The target is a bacterial protein containing a cupin domain, a fold built around a small beta barrel.

Target sequence: MEIRRIGSQPSGKGPFDYFTGTVRIDPLIEAADPARVAAAAVTFEPGARTAWHTHPLGQTLIVTAGHGRVQREGGRIEEINPGDVVWFPPGEKHWHGASPTTAMTHIAIQERLDGKAVEWLEKVSDDQYLSRD

The starting design is an 84-residue minibinder: SRRERIRANVVAALKALRRKLRREAEGNLSWLLREFTFDELFSEVSEASKEFSADEIRLLIEEFVKKGQLVYDEGEQKYRFAWI

This is the structural model for those sequences.
Amino acid sequence: MEIRRIGSQPSGKGPFDYFTGTVRIDPLIEAADPARVAAAAVTFEPGARTAWHTHPLGQTLIVTAGHGRVQREGGRIEEINPGDVVWFPPGEKHWHGASPTTAMTHIAIQERLDGKAVEWLEKVSDDQYLSRD
Amino acid sequence: SRRERIRANVVAALKALRRKLRREAEGNLSWLLREFTFDELFSEVSEASKEFSADEIRLLIEEFVKKGQLVYDEGEQKYRFAWI
Repeated sequence: MEIRRIGSQPSGKGPFDYFTGTVRIDPLIEAADPARVAAAAVTFEPGARTAWHTHPLGQTLIVTAGHGRVQREGGRIEEINPGDVVWFPPGEKHWHGASPTTAMTHIAIQERLDGKAVEWLEKVSDDQYLSRD
Repeated sequence: SRRERIRANVVAALKALRRKLRREAEGNLSWLLREFTFDELFSEVSEASKEFSADEIRLLIEEFVKKGQLVYDEGEQKYRFAWI
């Protein structure tokens, strides 16, 4: 049994190649083999979001604070709030982030398949993020 | 194919390096901040197989960075594992 106390683990910055705006990543779990799970708390400043991406074994988001938005390829933007749970199935192209005016924090949970948990794709433009063409 | 064998060796080397860094951090997730050089990675690949050149391995590592499995610090010329 391992207990990681609040404030005992480092924070990281969301890399500019994979995020737009200011994003903080607080790692929670990075399991050793044979487990595959990794989880982090991800905090987005207003307007900040991921690039489009996929997860080989899917991704779960659990919204814990603020107001966010998500979109799958071919769908409309959906708003998400604290307590909401989002499931993206394996291979589903999607993005997520904060609303334009309010920060958002979610827990992200995914699994590694052969060491890979994510495939990053193109950035989400301001027009796409704001539901413009 | 040769590309499949290169990929398999790089994946195995990255798994081995991840295990080493985790052991050094003794349960702290700070190992995710630990940077490593290409030479350290190539040494891990070479322990399993001497078949592949550094140039071949570097091209595949560039793909891993592009896909977000590794993060590259250009200023330090070092890599770290992606956090999510």

The site spans strands and loops of the target, with a largely nonpolar patch around Pro10, Gly12, Ile25 and Pro27, a charged area around Glu30 and Arg112, and further contacts at Pro15, Tyr18, Lys116 and Glu119. All complexes here are modeled, and the binding outcomes are predictions drawn from them, not measurements. Each trial edits the best binder so far, called the parent sequence.

## Trial 1: Phe64

What changing phenylalanine 64 to tyrosine does, basically, is leave predicted binding as it was. Neither ring makes steady contact with the target from this spot in helix 4, and the edit is dropped.

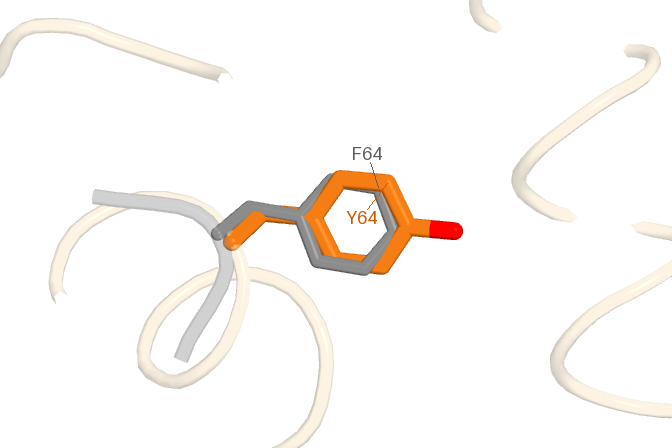
Phenylalanine 64 to tyrosine, with the old side chain gray and the new one orange; target residues, blue in close-ups, are too distant to draw. Throughout, dashed lines are the polar contacts of just the one model drawn; the description keeps to bonds found in a majority of the models.

## Trial 2: Leu33

Leucine 33 to methionine appears to have no effect on predicted binding. In helix 2, leucine rests on target Pro10, while methionine also reaches Gly12 and Pro27. The wider contact brings no clear benefit, so leucine stays.

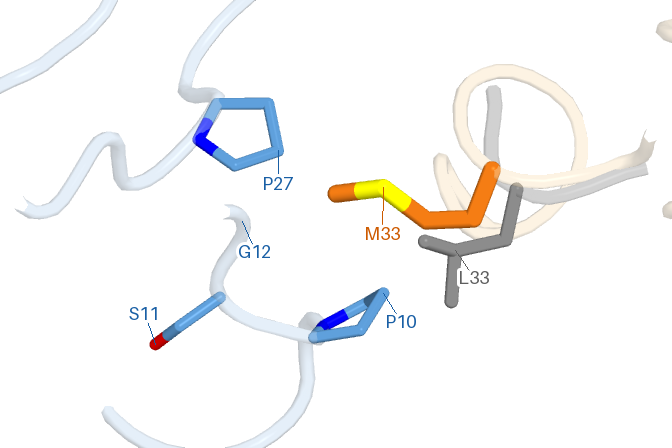
Leucine 33 to methionine, beside target Pro10, Ser11, Gly12 and Pro27.

## Trial 3: Lys15

The lysine 15 to arginine variant shows essentially unchanged binding in the model. From helix 1, lysine grazes target Asp114 and Gly115, whereas arginine forms a salt bridge with target Asp33. Competition from water may limit that bridge's value, and the edit is not kept.

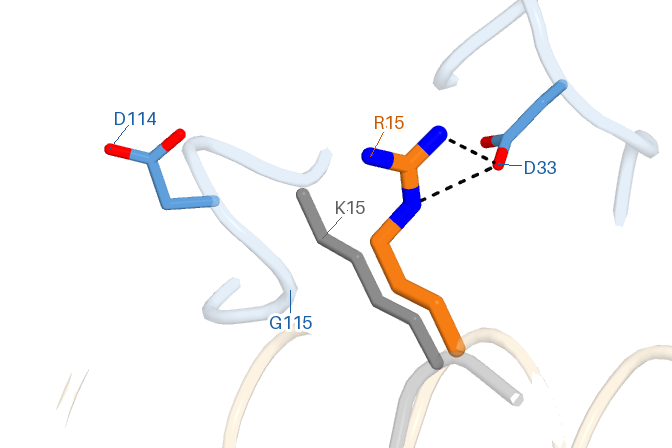
Lysine 15 to arginine, with target Asp33, Asp114 and Gly115.

## Trial 4: Ala25

Changing alanine 25 to histidine basically leaves predicted binding where it was. Neither side chain engages the target steadily from this helix 1 position, and the parent sequence stands.

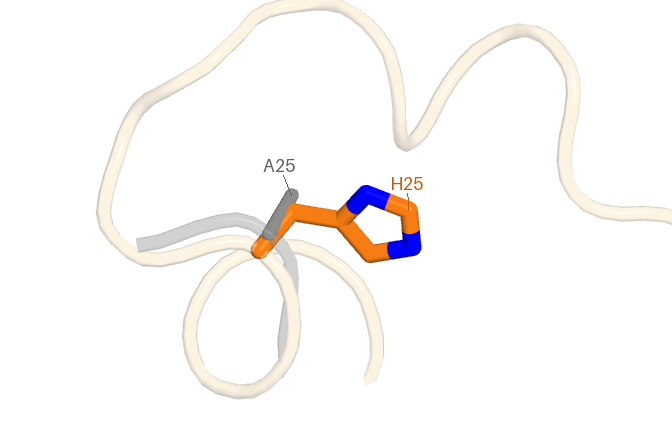
Alanine 25 to histidine, with no target residue near enough to draw.

## Trial 5: Arg18

Arginine 18 to phenylalanine appears to impair predicted binding severely. This helix 1 arginine forms a salt bridge with target Glu30, despite the nearby positive charge of target Arg112. The variant cannot be placed reliably, so blaming the loss of that charge pairing is an inference. Arginine stays.

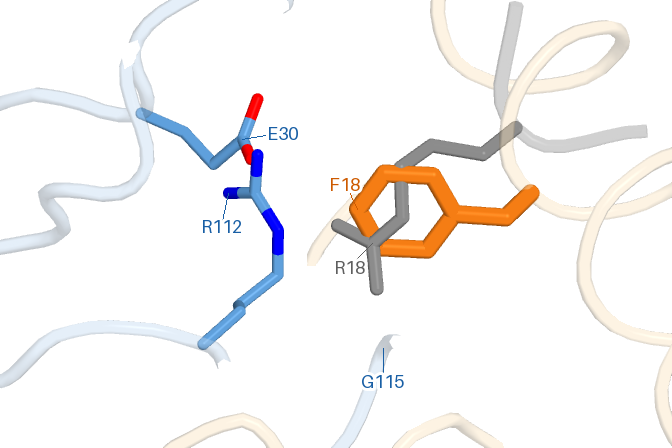
Arginine 18 to phenylalanine, near target Glu30, Arg112 and Gly115.

## Trial 6: Arg19 and Ile84

The variant combining arginine 19 to tryptophan with isoleucine 84 to arginine shows poorer predicted binding and is dropped. In the parent sequence, Arg19 brushes target Asp33, and Ile84 sits loosely against a mostly hydrophobic target pocket including Phe19, Ile25 and Val42. A charge may suit that pocket badly, but the new pose is uncertain and either edit could be responsible.

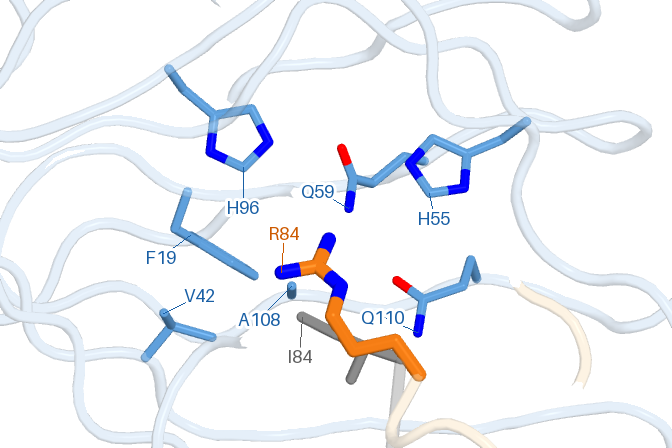
Isoleucine 84 to arginine, among target residues including Phe19, Val42, His55 and Gln110.

## Trial 7: Leu32 and Ile84

What leucine 32 to threonine and isoleucine 84 to leucine do together is reduce predicted binding. Binder Leu32 lies against target Pro27, which the smaller, more polar threonine may cover less well, while leucine at 84 changes the shape offered to the pocket. No dependable pose emerges to explain the loss, and neither edit is kept.

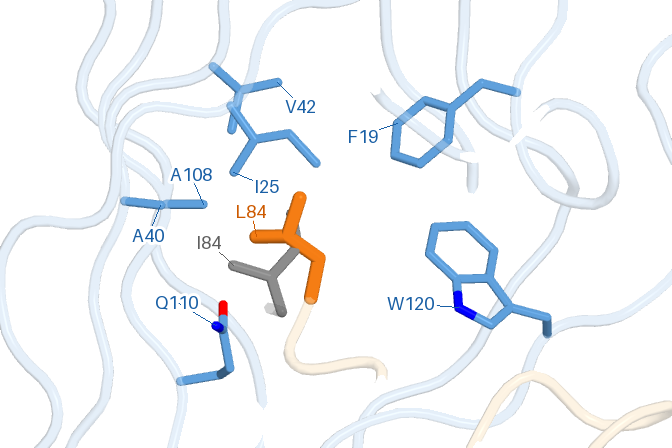
Isoleucine 84 to leucine, with target residues including Phe19, Ile25, Ala40 and Val42.

## Trial 8: Val71

Valine 71 to leucine appears to improve binding in the model. From strand 1, valine touches target Pro15, and the longer leucine also reaches target Tyr18. Packing against that ring plausibly explains the gain, though contacts shift elsewhere too. Leu71 enters the parent sequence.

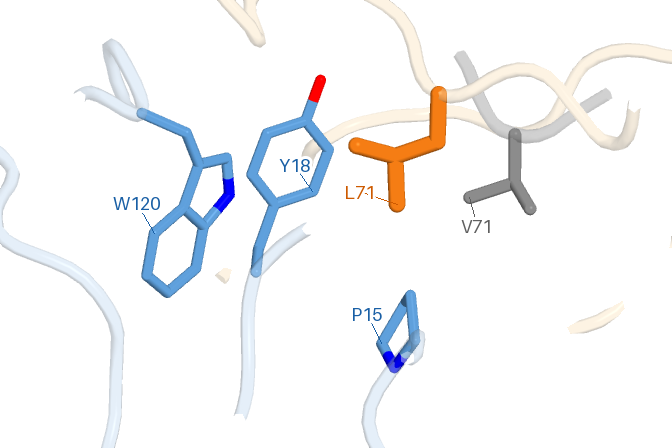
Valine 71 to leucine, beside target Pro15, Tyr18 and Trp120.

## Trial 9: Lys15 and Ile84

The variant with lysine 15 to glutamate and isoleucine 84 to asparagine shows weaker predicted binding. In the current parent sequence, Lys15 forms a salt bridge with target Asp114; glutamate instead sits near the like charge of target Asp33. Position 84 trades nonpolar contact with target Ile25 and Ala40 for a hydrogen bond to Gln110. Either exchange could be costly, and both are discarded.

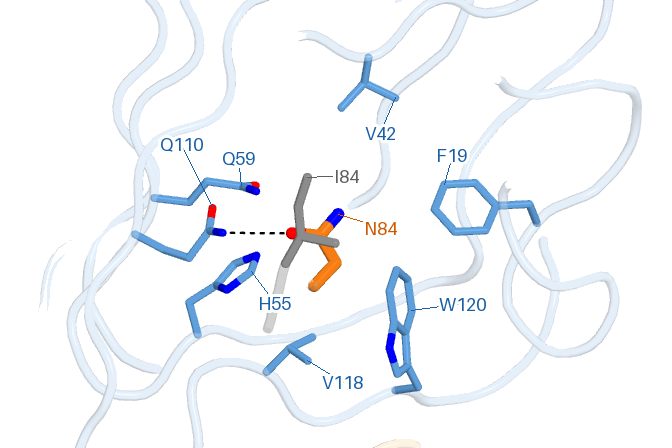
Isoleucine 84 to asparagine, with target residues including Phe19, Val42 and Gln110.

## Trial 10: Leu33

What leucine 33 to tryptophan does, basically, is boost predicted binding. Leucine lies on target Pro10, Gly12 and Pro27. Tryptophan spreads across target Ser11, Gly12, Ile25 and Pro27, and hydrogen bonds to the Pro10 backbone. Glycine leaves room for a broad, flat ring, which may explain why tryptophan helps where flexible methionine does not. Trp33 is carried forward.

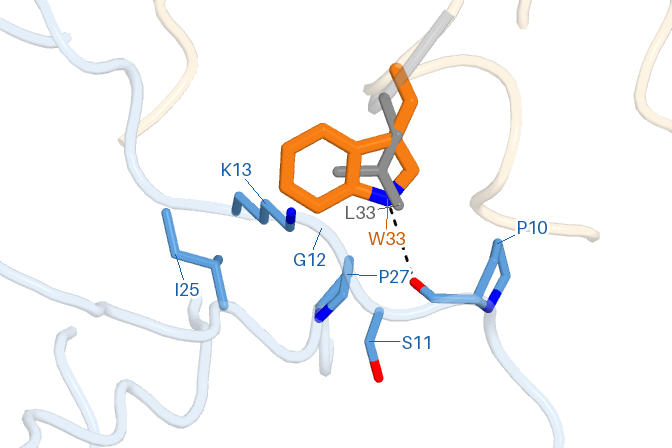
Leucine 33 to tryptophan, with target Pro10, Ser11, Gly12, Lys13, Ile25 and Pro27.

## Trial 11: Trp83

Tryptophan 83 to phenylalanine appears to impair modeled binding and is rejected. This loop tryptophan contacts target Ile25, Pro27 and Ala40; phenylalanine keeps those partners and adds Glu30, Ala38 and Ala39. The contacts do not explain the decline, a reminder that touching more residues need not mean fitting better.

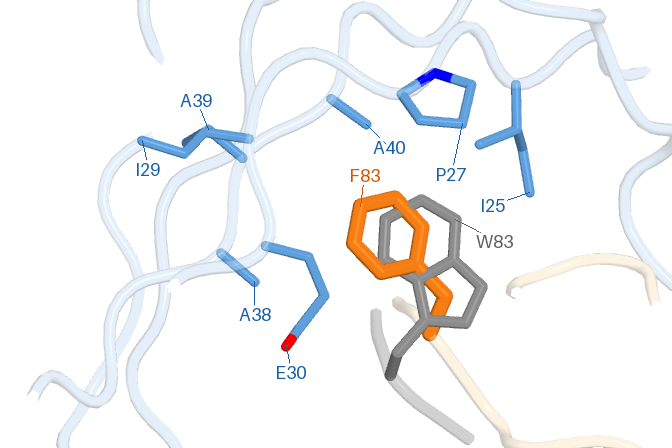
Tryptophan 83 to phenylalanine, with target residues including Ile25, Pro27, Glu30 and Ala40.

## Trial 12: Asn28 and Ile84

The variant with asparagine 28 to phenylalanine and isoleucine 84 to valine shows much poorer predicted binding. Binder Asn28, just before helix 2, skims target Ser8, Gln9 and Pro10, while binder Ile84 meets target Ile25. A bulky ring might disturb the binder's loop, and valine might underfill the pocket, but without a trustworthy pose both ideas are conjecture. The parent sequence stands.

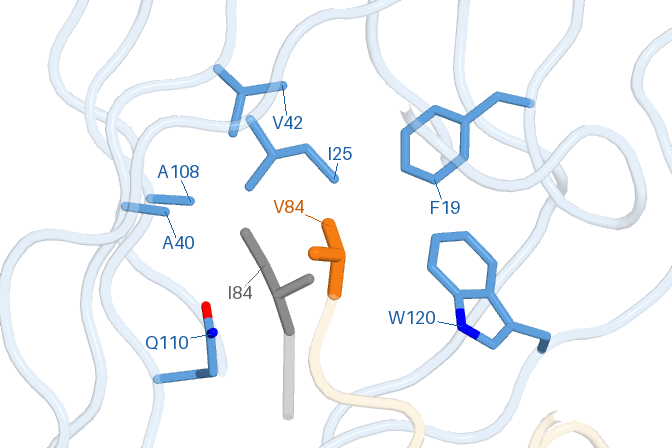
Isoleucine 84 to valine, near target residues including Phe19, Ile25, Ala40 and Val42.

## Trial 13: Arg18 and Asn28

Together, arginine 18 to tyrosine and asparagine 28 to glutamine sharply reduce predicted binding. Arginine lies against target Arg112, whereas tyrosine finds no steady partner. Position 28 leaves the target's Ser8 to Pro10 stretch, touching target Lys116 and hydrogen bonding to the backbone of Ala117 and Val118. This suggests that the whole binder has shifted. Neither edit is kept.

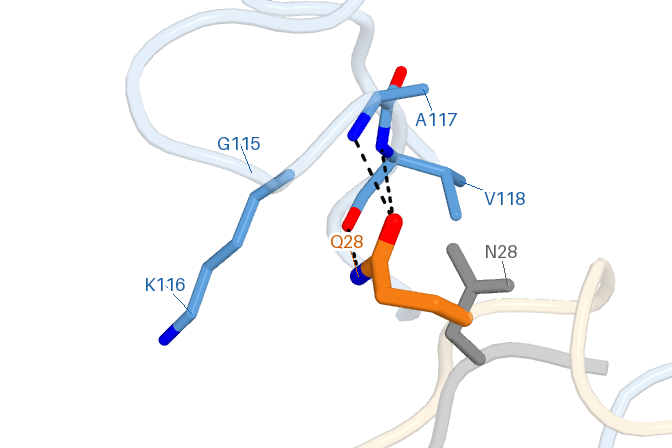
Asparagine 28 to glutamine, with the old binder laid onto the new pose beside target Gly115, Lys116, Ala117 and Val118.

## Trial 14: Lys15 and Phe64

Lysine 15 to glutamate with phenylalanine 64 to tyrosine appears to improve predicted binding, and both join the parent sequence. Where lysine only grazes target Asp33, glutamate forms a salt bridge with target Arg112 and touches Gly115, though Asp33 remains close. Position 64, previously without a steady partner, now rests on target Lys116.

Neither edit can take sole credit. On earlier parent sequences, Tyr64 alone is neutral and Glu15 paired with Asn84 is unfavorable, so context seems to matter.

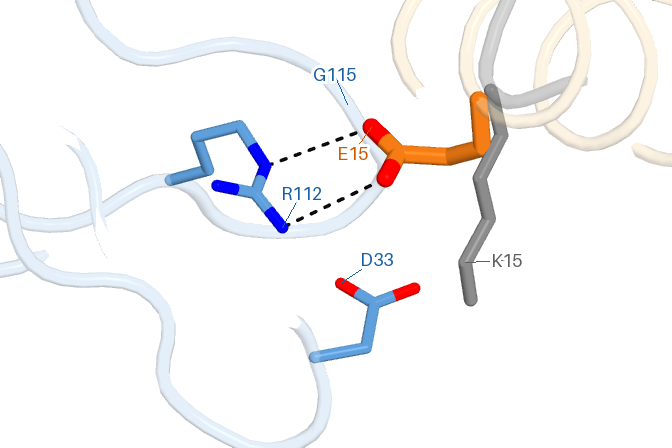
Lysine 15 to glutamate, with target Asp33, Arg112 and Gly115.

## Trial 15: Gln69

The glutamine 69 to serine variant shows about the same predicted binding. This loop glutamine touches target Lys116 and Glu119. Serine keeps the first contact and swaps the second for a hydrogen bond to the target's Val118 backbone, apparently an even trade. Glutamine stays.

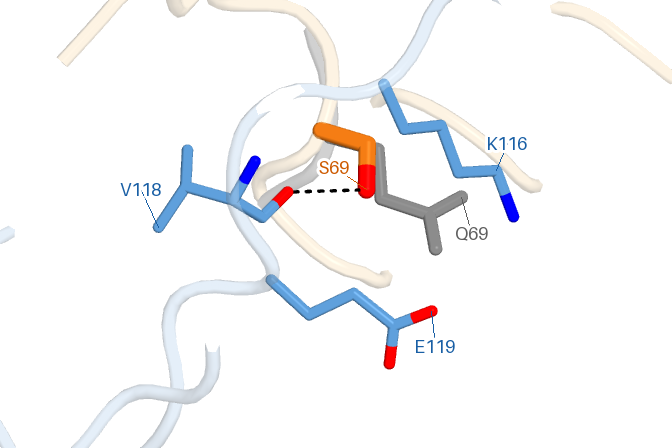
Glutamine 69 to serine, beside target Lys116, Val118 and Glu119.

## Trial 16: Trp31

What tryptophan 31 to phenylalanine does, basically, is leave modeled binding as it was. Both rings lean on target Glu30 from helix 2, so the smaller seems sufficient, but the edit is not adopted.

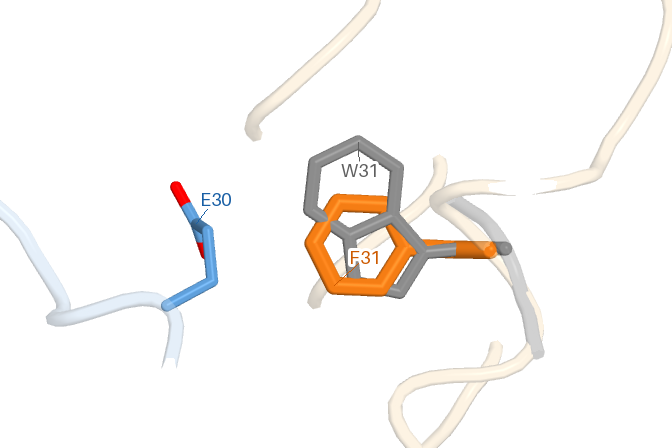
Tryptophan 31 to phenylalanine, next to target Glu30.

## Trial 17: Leu29 and Trp33

Leucine 29 to valine with tryptophan 33 to tyrosine appears to weaken predicted binding greatly. Valine keeps the backbone hydrogen bond to target Gln9 but loses leucine's reach to target Arg4 and Leu28. Tyrosine gives up target Ser11 and Ile25, and bonds to the backbone of Gly12 instead of Pro10. Thinner packing along helix 2 is a likely cause, and both edits are dropped.

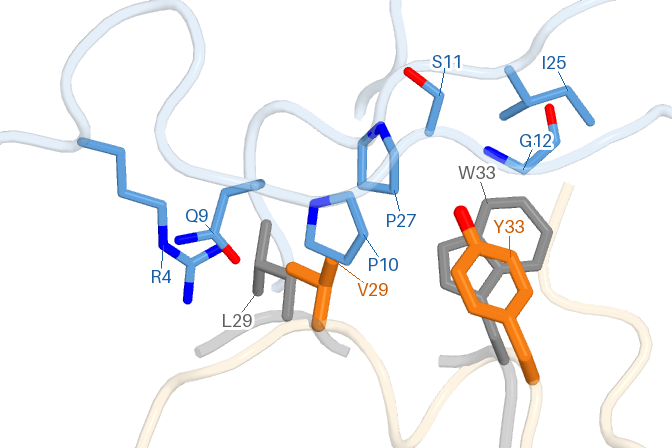
Leucine 29 to valine and tryptophan 33 to tyrosine, with target residues including Arg4, Gln9, Gly12 and Pro27.

## Trial 18: Leu29 and Trp33

The variant with leucine 29 to methionine and tryptophan 33 to methionine shows far poorer predicted binding and is rejected. Binder Met29 keeps leucine's partners and adds target Ile29 and Glu30. Binder Met33, however, only skims target Pro10 through Gly12, without tryptophan's hydrogen bond or broad packing. That loss is the likelier cause, though the edits are not separated here.

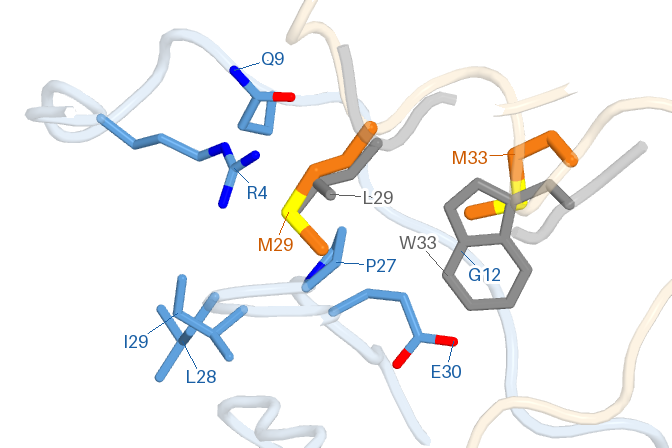
Leucine 29 and tryptophan 33 each to methionine, with target residues including Arg4, Gln9, Gly12 and Pro27.

## The resulting design

The best design comes from trial 14 and is predicted to bind far better than the start, with a confidently modeled interface. It carries lysine 15 to glutamate, leucine 33 to tryptophan, phenylalanine 64 to tyrosine and valine 71 to leucine.

Final sequence: SRRERIRANVVAALEALRRKLRREAEGNLSWLWREFTFDELFSEVSEASKEFSADEIRLLIEEYVKKGQLLYDEGEQKYRFAWI

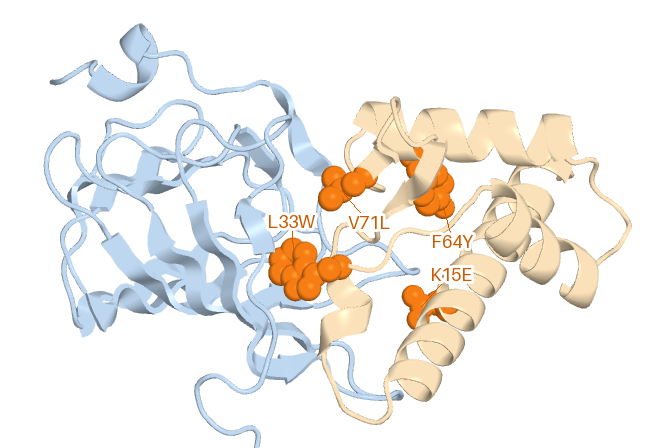
The whole final complex, with the target pale blue, the binder pale orange and side chains that differ from the start as orange spheres.

The predictions favor broad hydrophobic coverage around target Pro27, supplied by binder Leu29, Leu32, Trp33 and Trp83. Tryptophan is the best residue tried at both 33 and 83, whereas position 31 also accepts phenylalanine. Leucine at 71, long enough to reach target Tyr18, is preferred to valine.

At the charged area, they favor binder Arg18, which in the final model pairs with target Glu30 and Asp33. They also favor the combination of binder Glu15 and Tyr64, facing target Arg112 and Lys116 respectively.

The predictions argue against an aromatic residue at binder position 18 and against replacing Leu29 and Trp33 together. Asn28 and Ile84 are also safest retained, since every variant altering either fares worse, although always alongside another edit.